Substitutions in an antibody Fv modelled against a dockerin repeat protein

A helix-borne tryptophan, with a lysine beside it, is the most distinctive residue of the site considered here. The target is a bacterial dockerin type I repeat-containing protein, possibly a single domain of it, and the binder is an antibody Fv of 222 residues. All structures are models, and all binding effects are predicted from them rather than measured.

Target sequence: MLNEKLTGANIQYQERIIGDVNADGALTISDVVLLQKWLLAVPDTQLADWKAADFNEDQTLNGFDLCQMRYALLKQEENAKQ

Starting Fv: VH: EVQLQQSGAELVKPGASVKLSCTASGFTYTIYNMHWVKQRPEQGLEWIGRITMGFGSAKYDPKFQGKATITADTSSNTAYLQLSSLTSEDTAVYYCARSNEIDYWGQGTTLTVSS VL: DIVLTQSQKFMSTSVGDRVSVTCKASQNGLYYLAWYQQKPGQSPKALIYSVSNRASGVPDRFTGSGSGTDFTLTISNVQSEDLAEYFCQQTYNGIGTFGGGTKLEIK

In silico complex, binder last:
Amino acid sequence: MLNEKLTGANIQYQERIIGDVNADGALTISDVVLLQKWLLAVPDTQLADWKAADFNEDQTLNGFDLCQMRYALLKQEENAKQ
Amino acid sequence: EVQLQQSGAELVKPGASVKLSCTASGFTYTIYNMHWVKQRPEQGLEWIGRITMGFGSAKYDPKFQGKATITADTSSNTAYLQLSSLTSEDTAVYYCARSNEIDYWGQGTTLTVSS
Amino acid sequence: DIVLTQSQKFMSTSVGDRVSVTCKASQNGLYYLAWYQQKPGQSPKALIYSVSNRASGVPDRFTGSGSGTDFTLTISNVQSEDLAEYFCQQTYNGIGTFGGGTKLEIK
């Protein structure tokens, strides 16, 4: 997969939350939507922190990362109930 | 604030196994990376592996395959490092550290392997 | 395996000086490069992540830079409390690696 549009991490937050590509401090459905738009090359779509979606740390974003992000959101909700 | 509290110092005999622990607190999210790092004075810092808390899967430096096993209990925010078949080369301080690009470190656990 | 080489094992400097600690990687394209400070008797502390971003609470006299295989931690206006060992670190394909470390002495 080509990640030619990748940019550097946003320095506004203290730590990277796994999946938090809009860098607002939380993993939510809006991050999943944003990554999906980016993978589909929707115009004017930018990831504030693409590294948050690089689940296997190969510095490439693809459908694997989208699947992993959806799984992470589900596990976050599951873990919060404990 | 984020805190990583590690288990106490261990003195063990060669050939034994040991299990070290690291408990994270001070935050509400549950998906994060926990790393284990070995430090011997002459050799600096060595990355052992990491586990993604909440997912439960771990990755290791090839040098520690078979030596180290990293597990976690997500409900207690605790990661574990098990070291097997201990030798004097395993004598070191072991650190846990949290996040995707390591940003919080535990206080370290001293392991001494001695006859 | 990716190797990080810090060719300078020891460096001496004086308060107020500018010093550069180098880290050379065995391959290009390492975006997850970080720098850590370890003062005597303490745990490591993050200084720089993602090549050039300062960690929270790190003074702006610490600057990370680099591209390709060559990375640098620059300490401007060195202070006596900067006496420490400095490590570069990277992650690629989920596997981390540390450089060998550079001990900075303050005259």

Numbering is sequential along each chain, and binder residues are marked heavy or light. In the starting design, the first lead, the light chain covers target W50, K51 and the D54–Q59 loop. The heavy chain forms salt bridges with target E15, R16 and E57 and reaches the helix bearing target Y71.

1. With heavy Y104N, the binder is predicted to underperform the current lead. This CDR-H3 tyrosine has no steady target contact, yet the asparagine variant cannot be placed reliably on the target. Contacts do not explain the loss; the ring may support the loop.

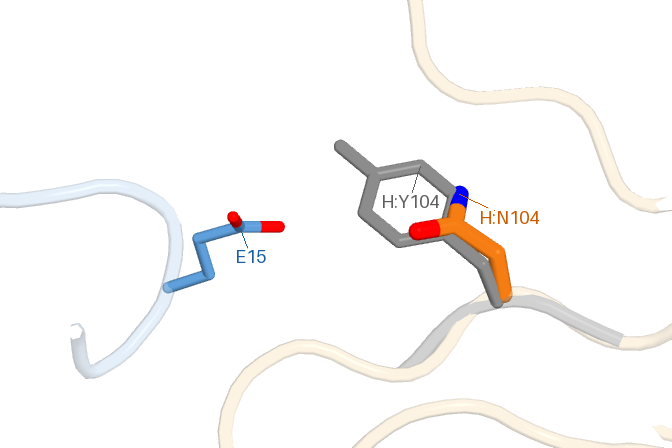
Heavy Y104N near target E15, laid onto the earlier pose, with the old side chain gray, the new one orange and target residues blue. These views use one predicted model apiece and draw its polar contacts as dashes; the discussion ignores those that don't recur across predictions.

2. For binding the target, heavy E101P presumably makes the Fv inferior to the current lead. The CDR-H3 glutamate forms a salt bridge with target R16, whereas the variant has no dependable binding mode. Proline removes the charge and restricts the backbone, and either could be responsible.

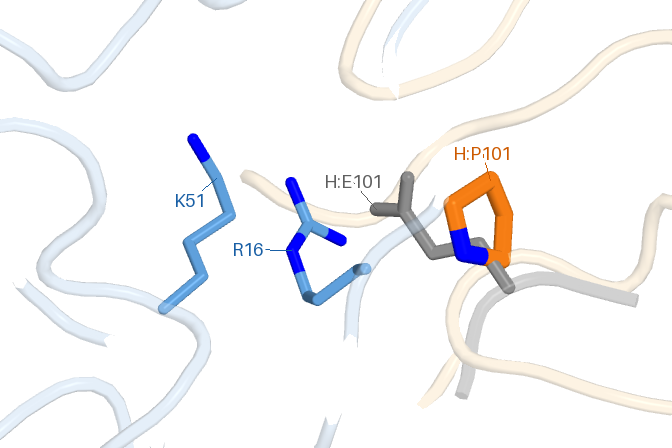
Heavy E101P with target R16 and K51.

3. The predicted effect of light Y31L is to improve binding over the current lead. Leucine keeps the CDR-L1 tyrosine's contacts with target W50 and Q59 and adds a backbone hydrogen bond to Q59. Light S50 gains a hydrogen bond to target K51, and light G94 a backbone pairing with target N56, although heavy F55 leaves target K75. The smaller side chain may let the light chain seat more closely. This variant becomes the lead.

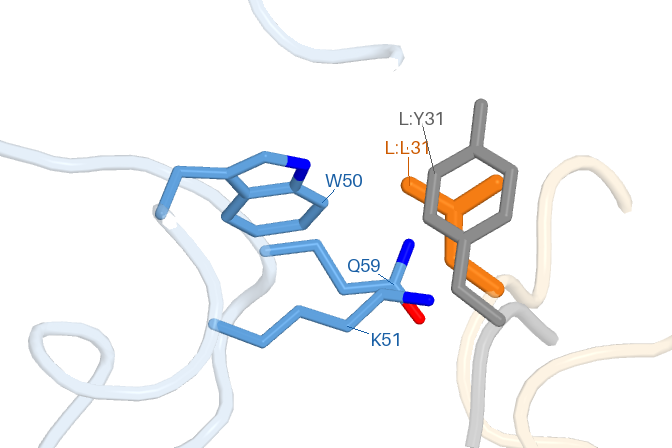
Light Y31L with target W50, K51 and Q59.

4. The light L30Y/L31F/T91N variant is computed to fall far short of the current lead. In the lead, light L30 grazes target Q59, light L31 lies against target W50 and Q59, and light T91 meets target E57. No reliable complex emerges for the variant. Two added rings may crowd CDR-L1, but the substitutions cannot be judged separately.

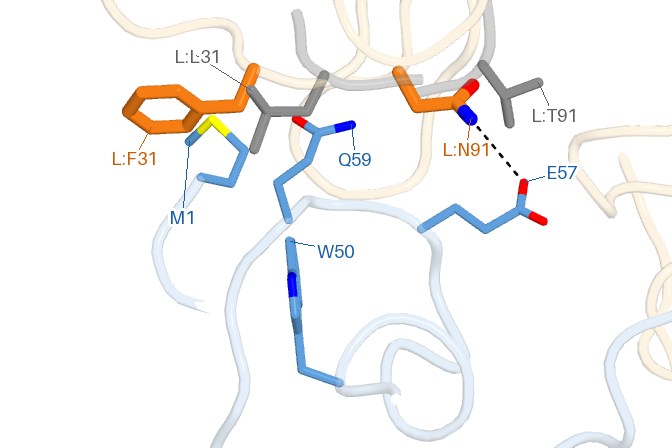
Light L31F/T91N with target W50, E57 and Q59.

5. Heavy I102E is expected to leave the binder far inferior to the current lead. The isoleucine makes no persistent target contact, but with glutamate the binding mode becomes uncertain. A charge may disturb the packing of CDR-H3 or be repelled by nearby target E15.

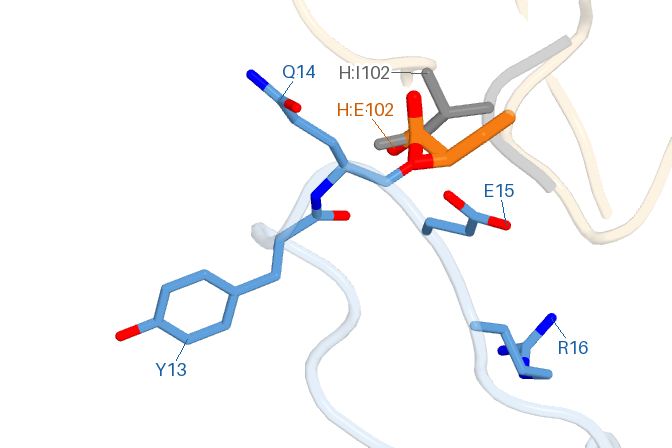
Heavy I102E with target Y13, Q14, E15 and R16.

6. Heavy Y32L sharply reduces predicted binding relative to the current lead. This CDR-H1 tyrosine only brushes target I18, yet the leucine variant finds no convincing placement. So slight a contact hardly explains the loss, which suggests that the ring helps shape the heavy-chain loops.

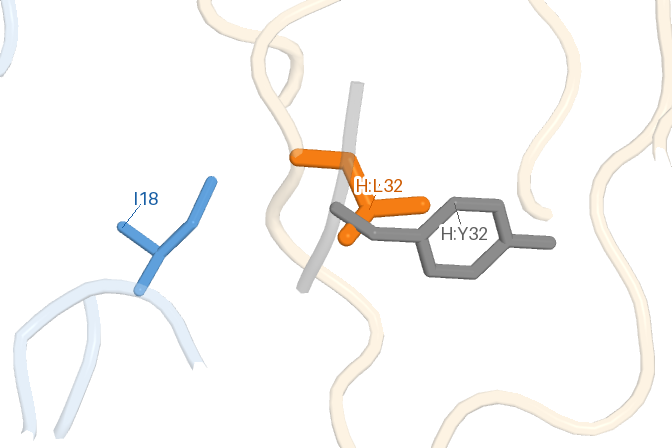
Heavy Y32L with target I18.

7. Carrying heavy E101G and light L31Y/T91S, the binder is predicted to underperform the current lead. The substitutions remove the acid paired with target R16, restore tyrosine beside target W50 and trim the threonine touching target E57. The resulting complex is poorly defined. Variants 2 and 3 cast suspicion on the first two changes, without apportioning the loss.

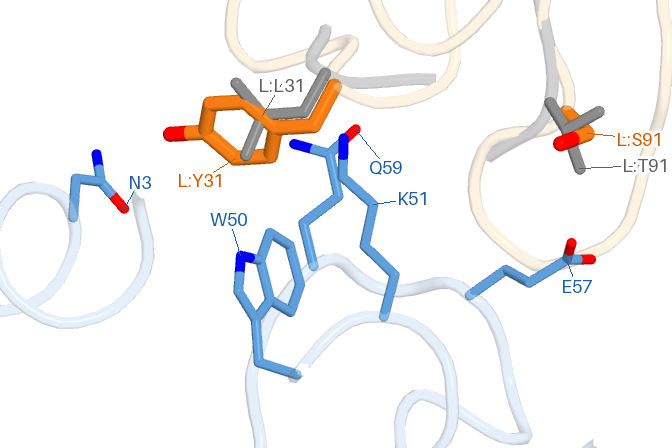
Light L31Y/T91S, laid onto the earlier pose, with target W50, K51, E57 and Q59.

8. In terms of binding, light Y49L/N53L presumably makes the Fv far superior to the current lead. Previously, framework residue light Y49 has no steady contact and light N53, in CDR-L2, only skims target N10. Both leucines now rest on target Y13, and light L53 also meets target I11. The backbone of light R54 hydrogen-bonds to that of target I11 and Y13, while heavy F55 regains target K75. The pair probably forms a hydrophobic patch that holds this target segment in register. Both substitutions are carried forward.

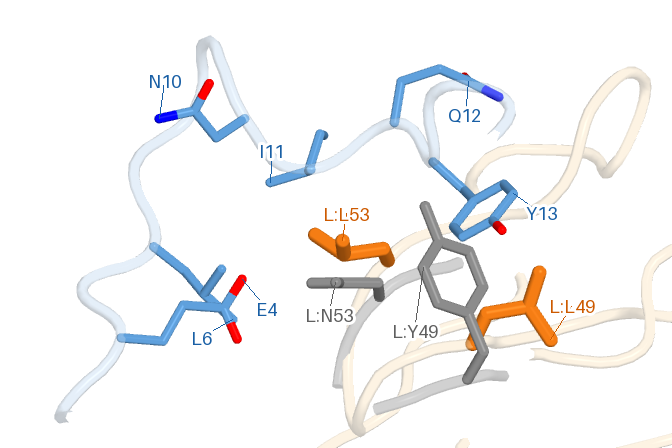
Light Y49L/N53L with target N10, I11, Q12 and Y13.

9. What light L53D does to predicted binding, relative to the current lead, is reduce it. Aspartate still touches target I11 and Y13, but light L31 loses a backbone hydrogen bond that the lead makes to target K51. A carboxylate is costly to strip of water and probably suits these largely nonpolar neighbours less well than leucine.

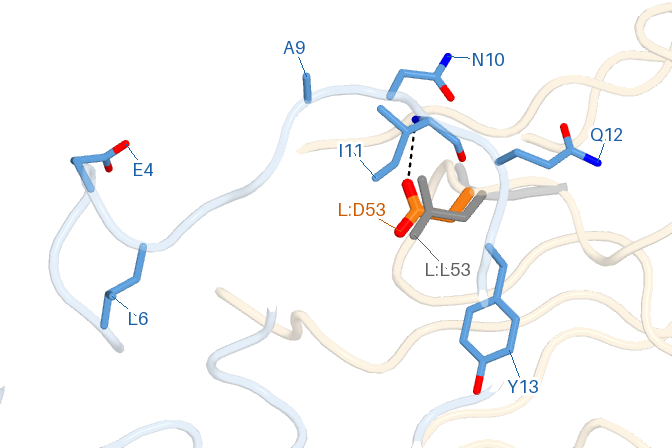
Light L53D with target I11, Q12 and Y13.

10. The variant combining heavy D103P with light Y32R/N93S is modelled as much weaker than the current lead. In the lead, light Y32 contacts target K51, D54, E57 and Q59 and hydrogen-bonds to D54. Light N93 pairs with target E57 through the backbone, and heavy D103 lightly touches target Y13 and E15. The variant has no trustworthy placement. Losing the well-connected tyrosine is a plausible cause, as is proline in CDR-H3.

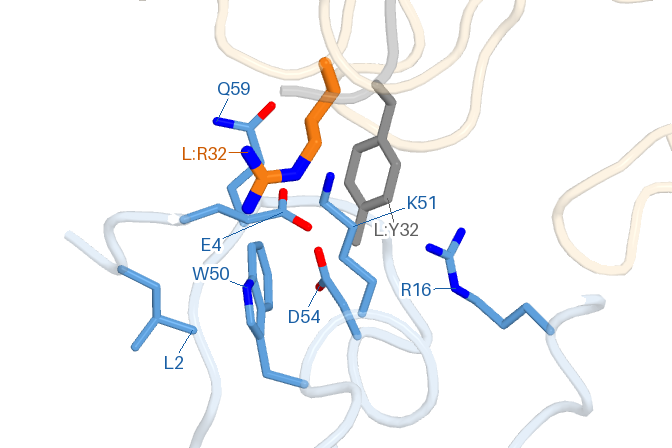
Light Y32R, laid onto the earlier pose, with target R16, W50, K51, D54 and Q59.

11. Heavy F55L/N100Q with light Y92W presumably makes the binder superior to the current lead. Heavy N100 is only marginally in contact with target R16 and E57. The longer glutamine lies along R16 and hydrogen-bonds both to it and to the backbone of target K51. In CDR-H2, heavy L55 keeps target Y71, A72 and K75 but gives up target F55, while light W92 retains the tyrosine's contacts with target D58 and Q59. The salt bridge from heavy R50 to target E57 is lost. The glutamine's reach may contribute, but no substitution is isolated, and all three enter the lead.

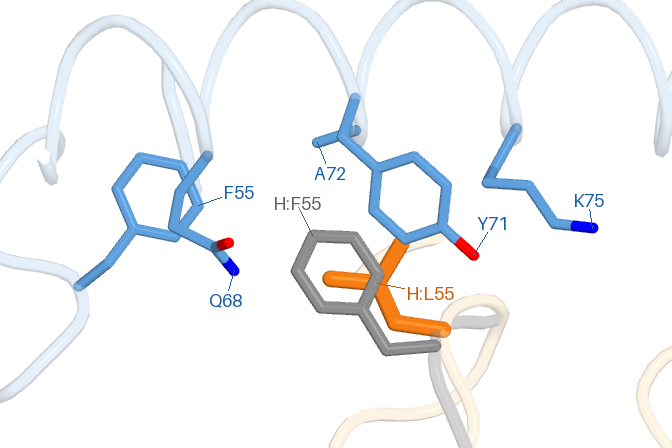
Heavy F55L with target F55, Y71, A72 and K75.

12. Together, heavy N33Y and light Y32F/A55K greatly reduce predicted binding relative to the current lead. Light F32, lacking the hydroxyl, loses the hydrogen bond to target D54 and touches only target K51. Hydrogen bonds from light L31 and S50 to target K51, and from light G94 to target N56, also disappear. Heavy Y33 gains firmer contact with target I18 and a hydrogen bond to the target F55 backbone, while light K55 stays peripheral, like the alanine. The heavy R50 salt bridge returns, but heavy D103 approaches the like-charged target E15. The light-chain losses appear to outweigh the gains.

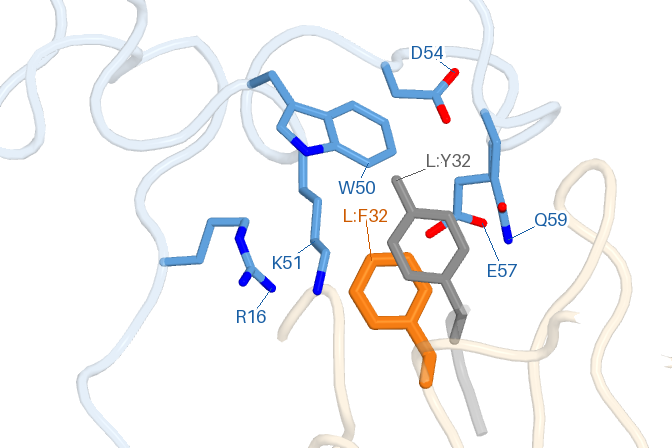
Light Y32F with target K51, D54, E57 and Q59.

13. With heavy E101Y and light L49V, the binder is predicted to fall well below the current lead. Tyrosine cannot form the salt bridge with target R16, and the shorter valine may not reach target Y13. These explanations remain tentative, because the variant's position on the target is unresolved.

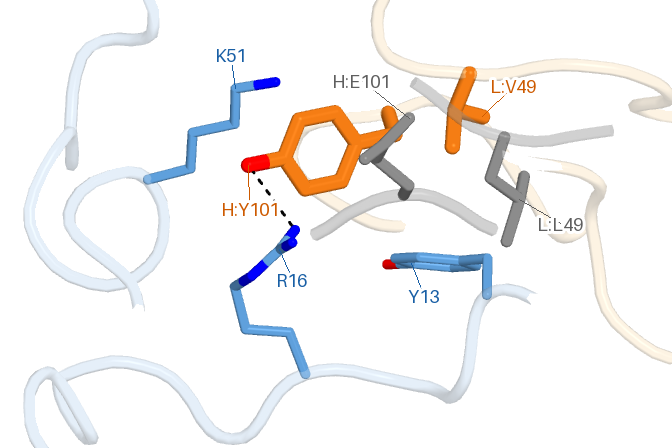
Heavy E101Y and light L49V with target Y13, R16 and K51.

14. Heavy E101R with light Y32N is expected to make binding far poorer than in the current lead. A positive charge replaces the partner of target R16, and a small amide replaces the ring spanning target K51 to Q59. No credible binding mode results, and either change could account for this.

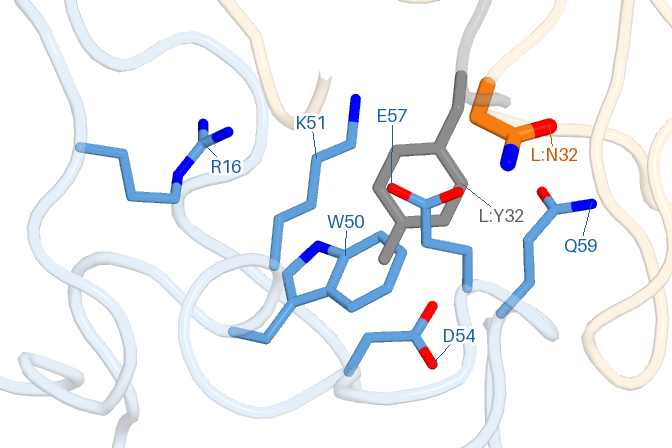
Light Y32N with target R16, K51, D54, E57 and Q59.

15. The computed effect of heavy R98K with light S50K is a large drop in binding from the current lead. Heavy K98 preserves the salt bridge with target E15. Light K50 trades the serine's hydrogen bond to target K51 for contact with target Y13 and brings its charge close to target R16. Heavy E101 and D103 also meet Y13, but D103 nears target E15, and heavy Q100 loses its hydrogen bond to R16. Repulsion at light position 50 is the likelier cause, though it is not tested alone.

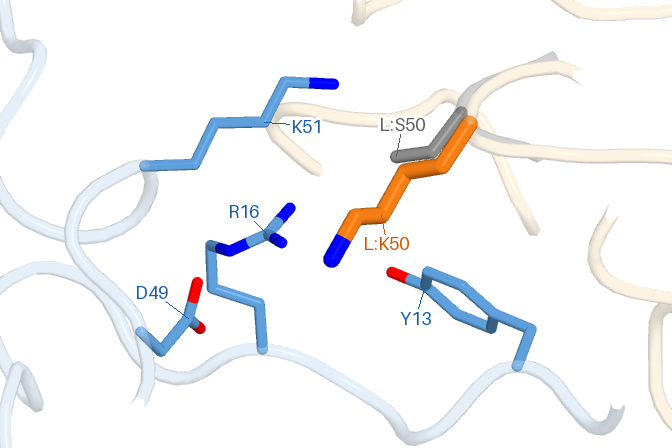
Light S50K with target Y13, R16 and K51.

16. The heavy Y29V variant is predicted to underperform the current lead by a wide margin. The CDR-H1 tyrosine lies against target E15 and I17 and hydrogen-bonds to E15, whereas valine makes no lasting contact. Heavy T30 leaves target N79, and heavy L55 leaves target A72 and K75. New contacts from heavy I31 to target A72 and heavy Q100 to target I18 do not compensate. The tyrosine appears to anchor this side of the interface.

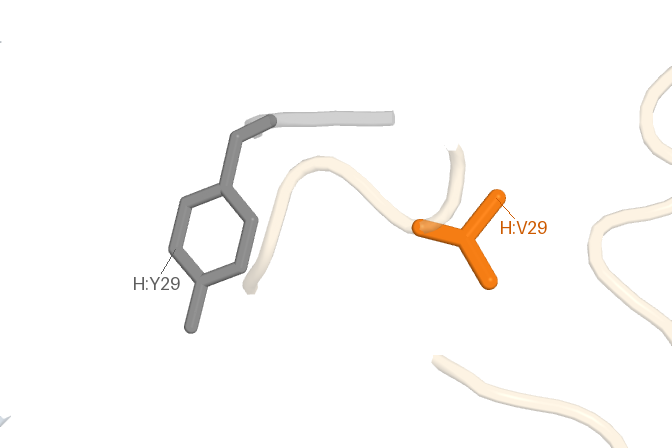
Heavy Y29V, with the old binder laid onto the new pose and no target residue close enough to be drawn.

The best design is variant 11, which carries heavy F55L/N100Q and light Y31L/Y49L/N53L/Y92W. Its interface is modelled with confidence, and its predicted binding is far better than that of the starting Fv.

Final Fv: VH: EVQLQQSGAELVKPGASVKLSCTASGFTYTIYNMHWVKQRPEQGLEWIGRITMGLGSAKYDPKFQGKATITADTSSNTAYLQLSSLTSEDTAVYYCARSQEIDYWGQGTTLTVSS VL: DIVLTQSQKFMSTSVGDRVSVTCKASQNGLLYLAWYQQKPGQSPKALILSVSLRASGVPDRFTGSGSGTDFTLTISNVQSEDLAEYFCQQTWNGIGTFGGGTKLEIK

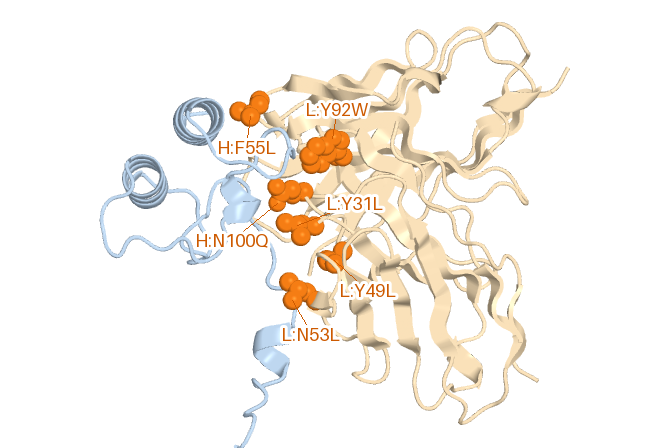
The final complex, with the target pale blue, the binder pale orange and side chains that differ from the start as orange spheres.

The predictions favor a binder that matches the target's adjacent charges, with a basic residue at heavy 98 for target E15 and glutamate at heavy 101 for target R16, supported by glutamine at heavy 100. They favor tyrosines that both pack and hydrogen-bond, at heavy 29 against target E15 and I17 and at light 32 against target K51 and D54. Leucines suit the nonpolar contacts: light 31 on target W50, light 49 and 53 on the target I11–Y13 segment, and heavy 55 on the target Y71–K75 helix. An aromatic residue at light 92 covers target D58 and Q59, and backbone hydrogen bonds from CDR-L2 and CDR-L3 complete the interface.

The models disfavor an acid at light 53 and, less certainly, positive charge near target R16 or added bulk in CDR-L1. They also favor retaining heavy Y32, I102 and Y104, whose replacement lowers predicted binding even though they make little or no contact with the target.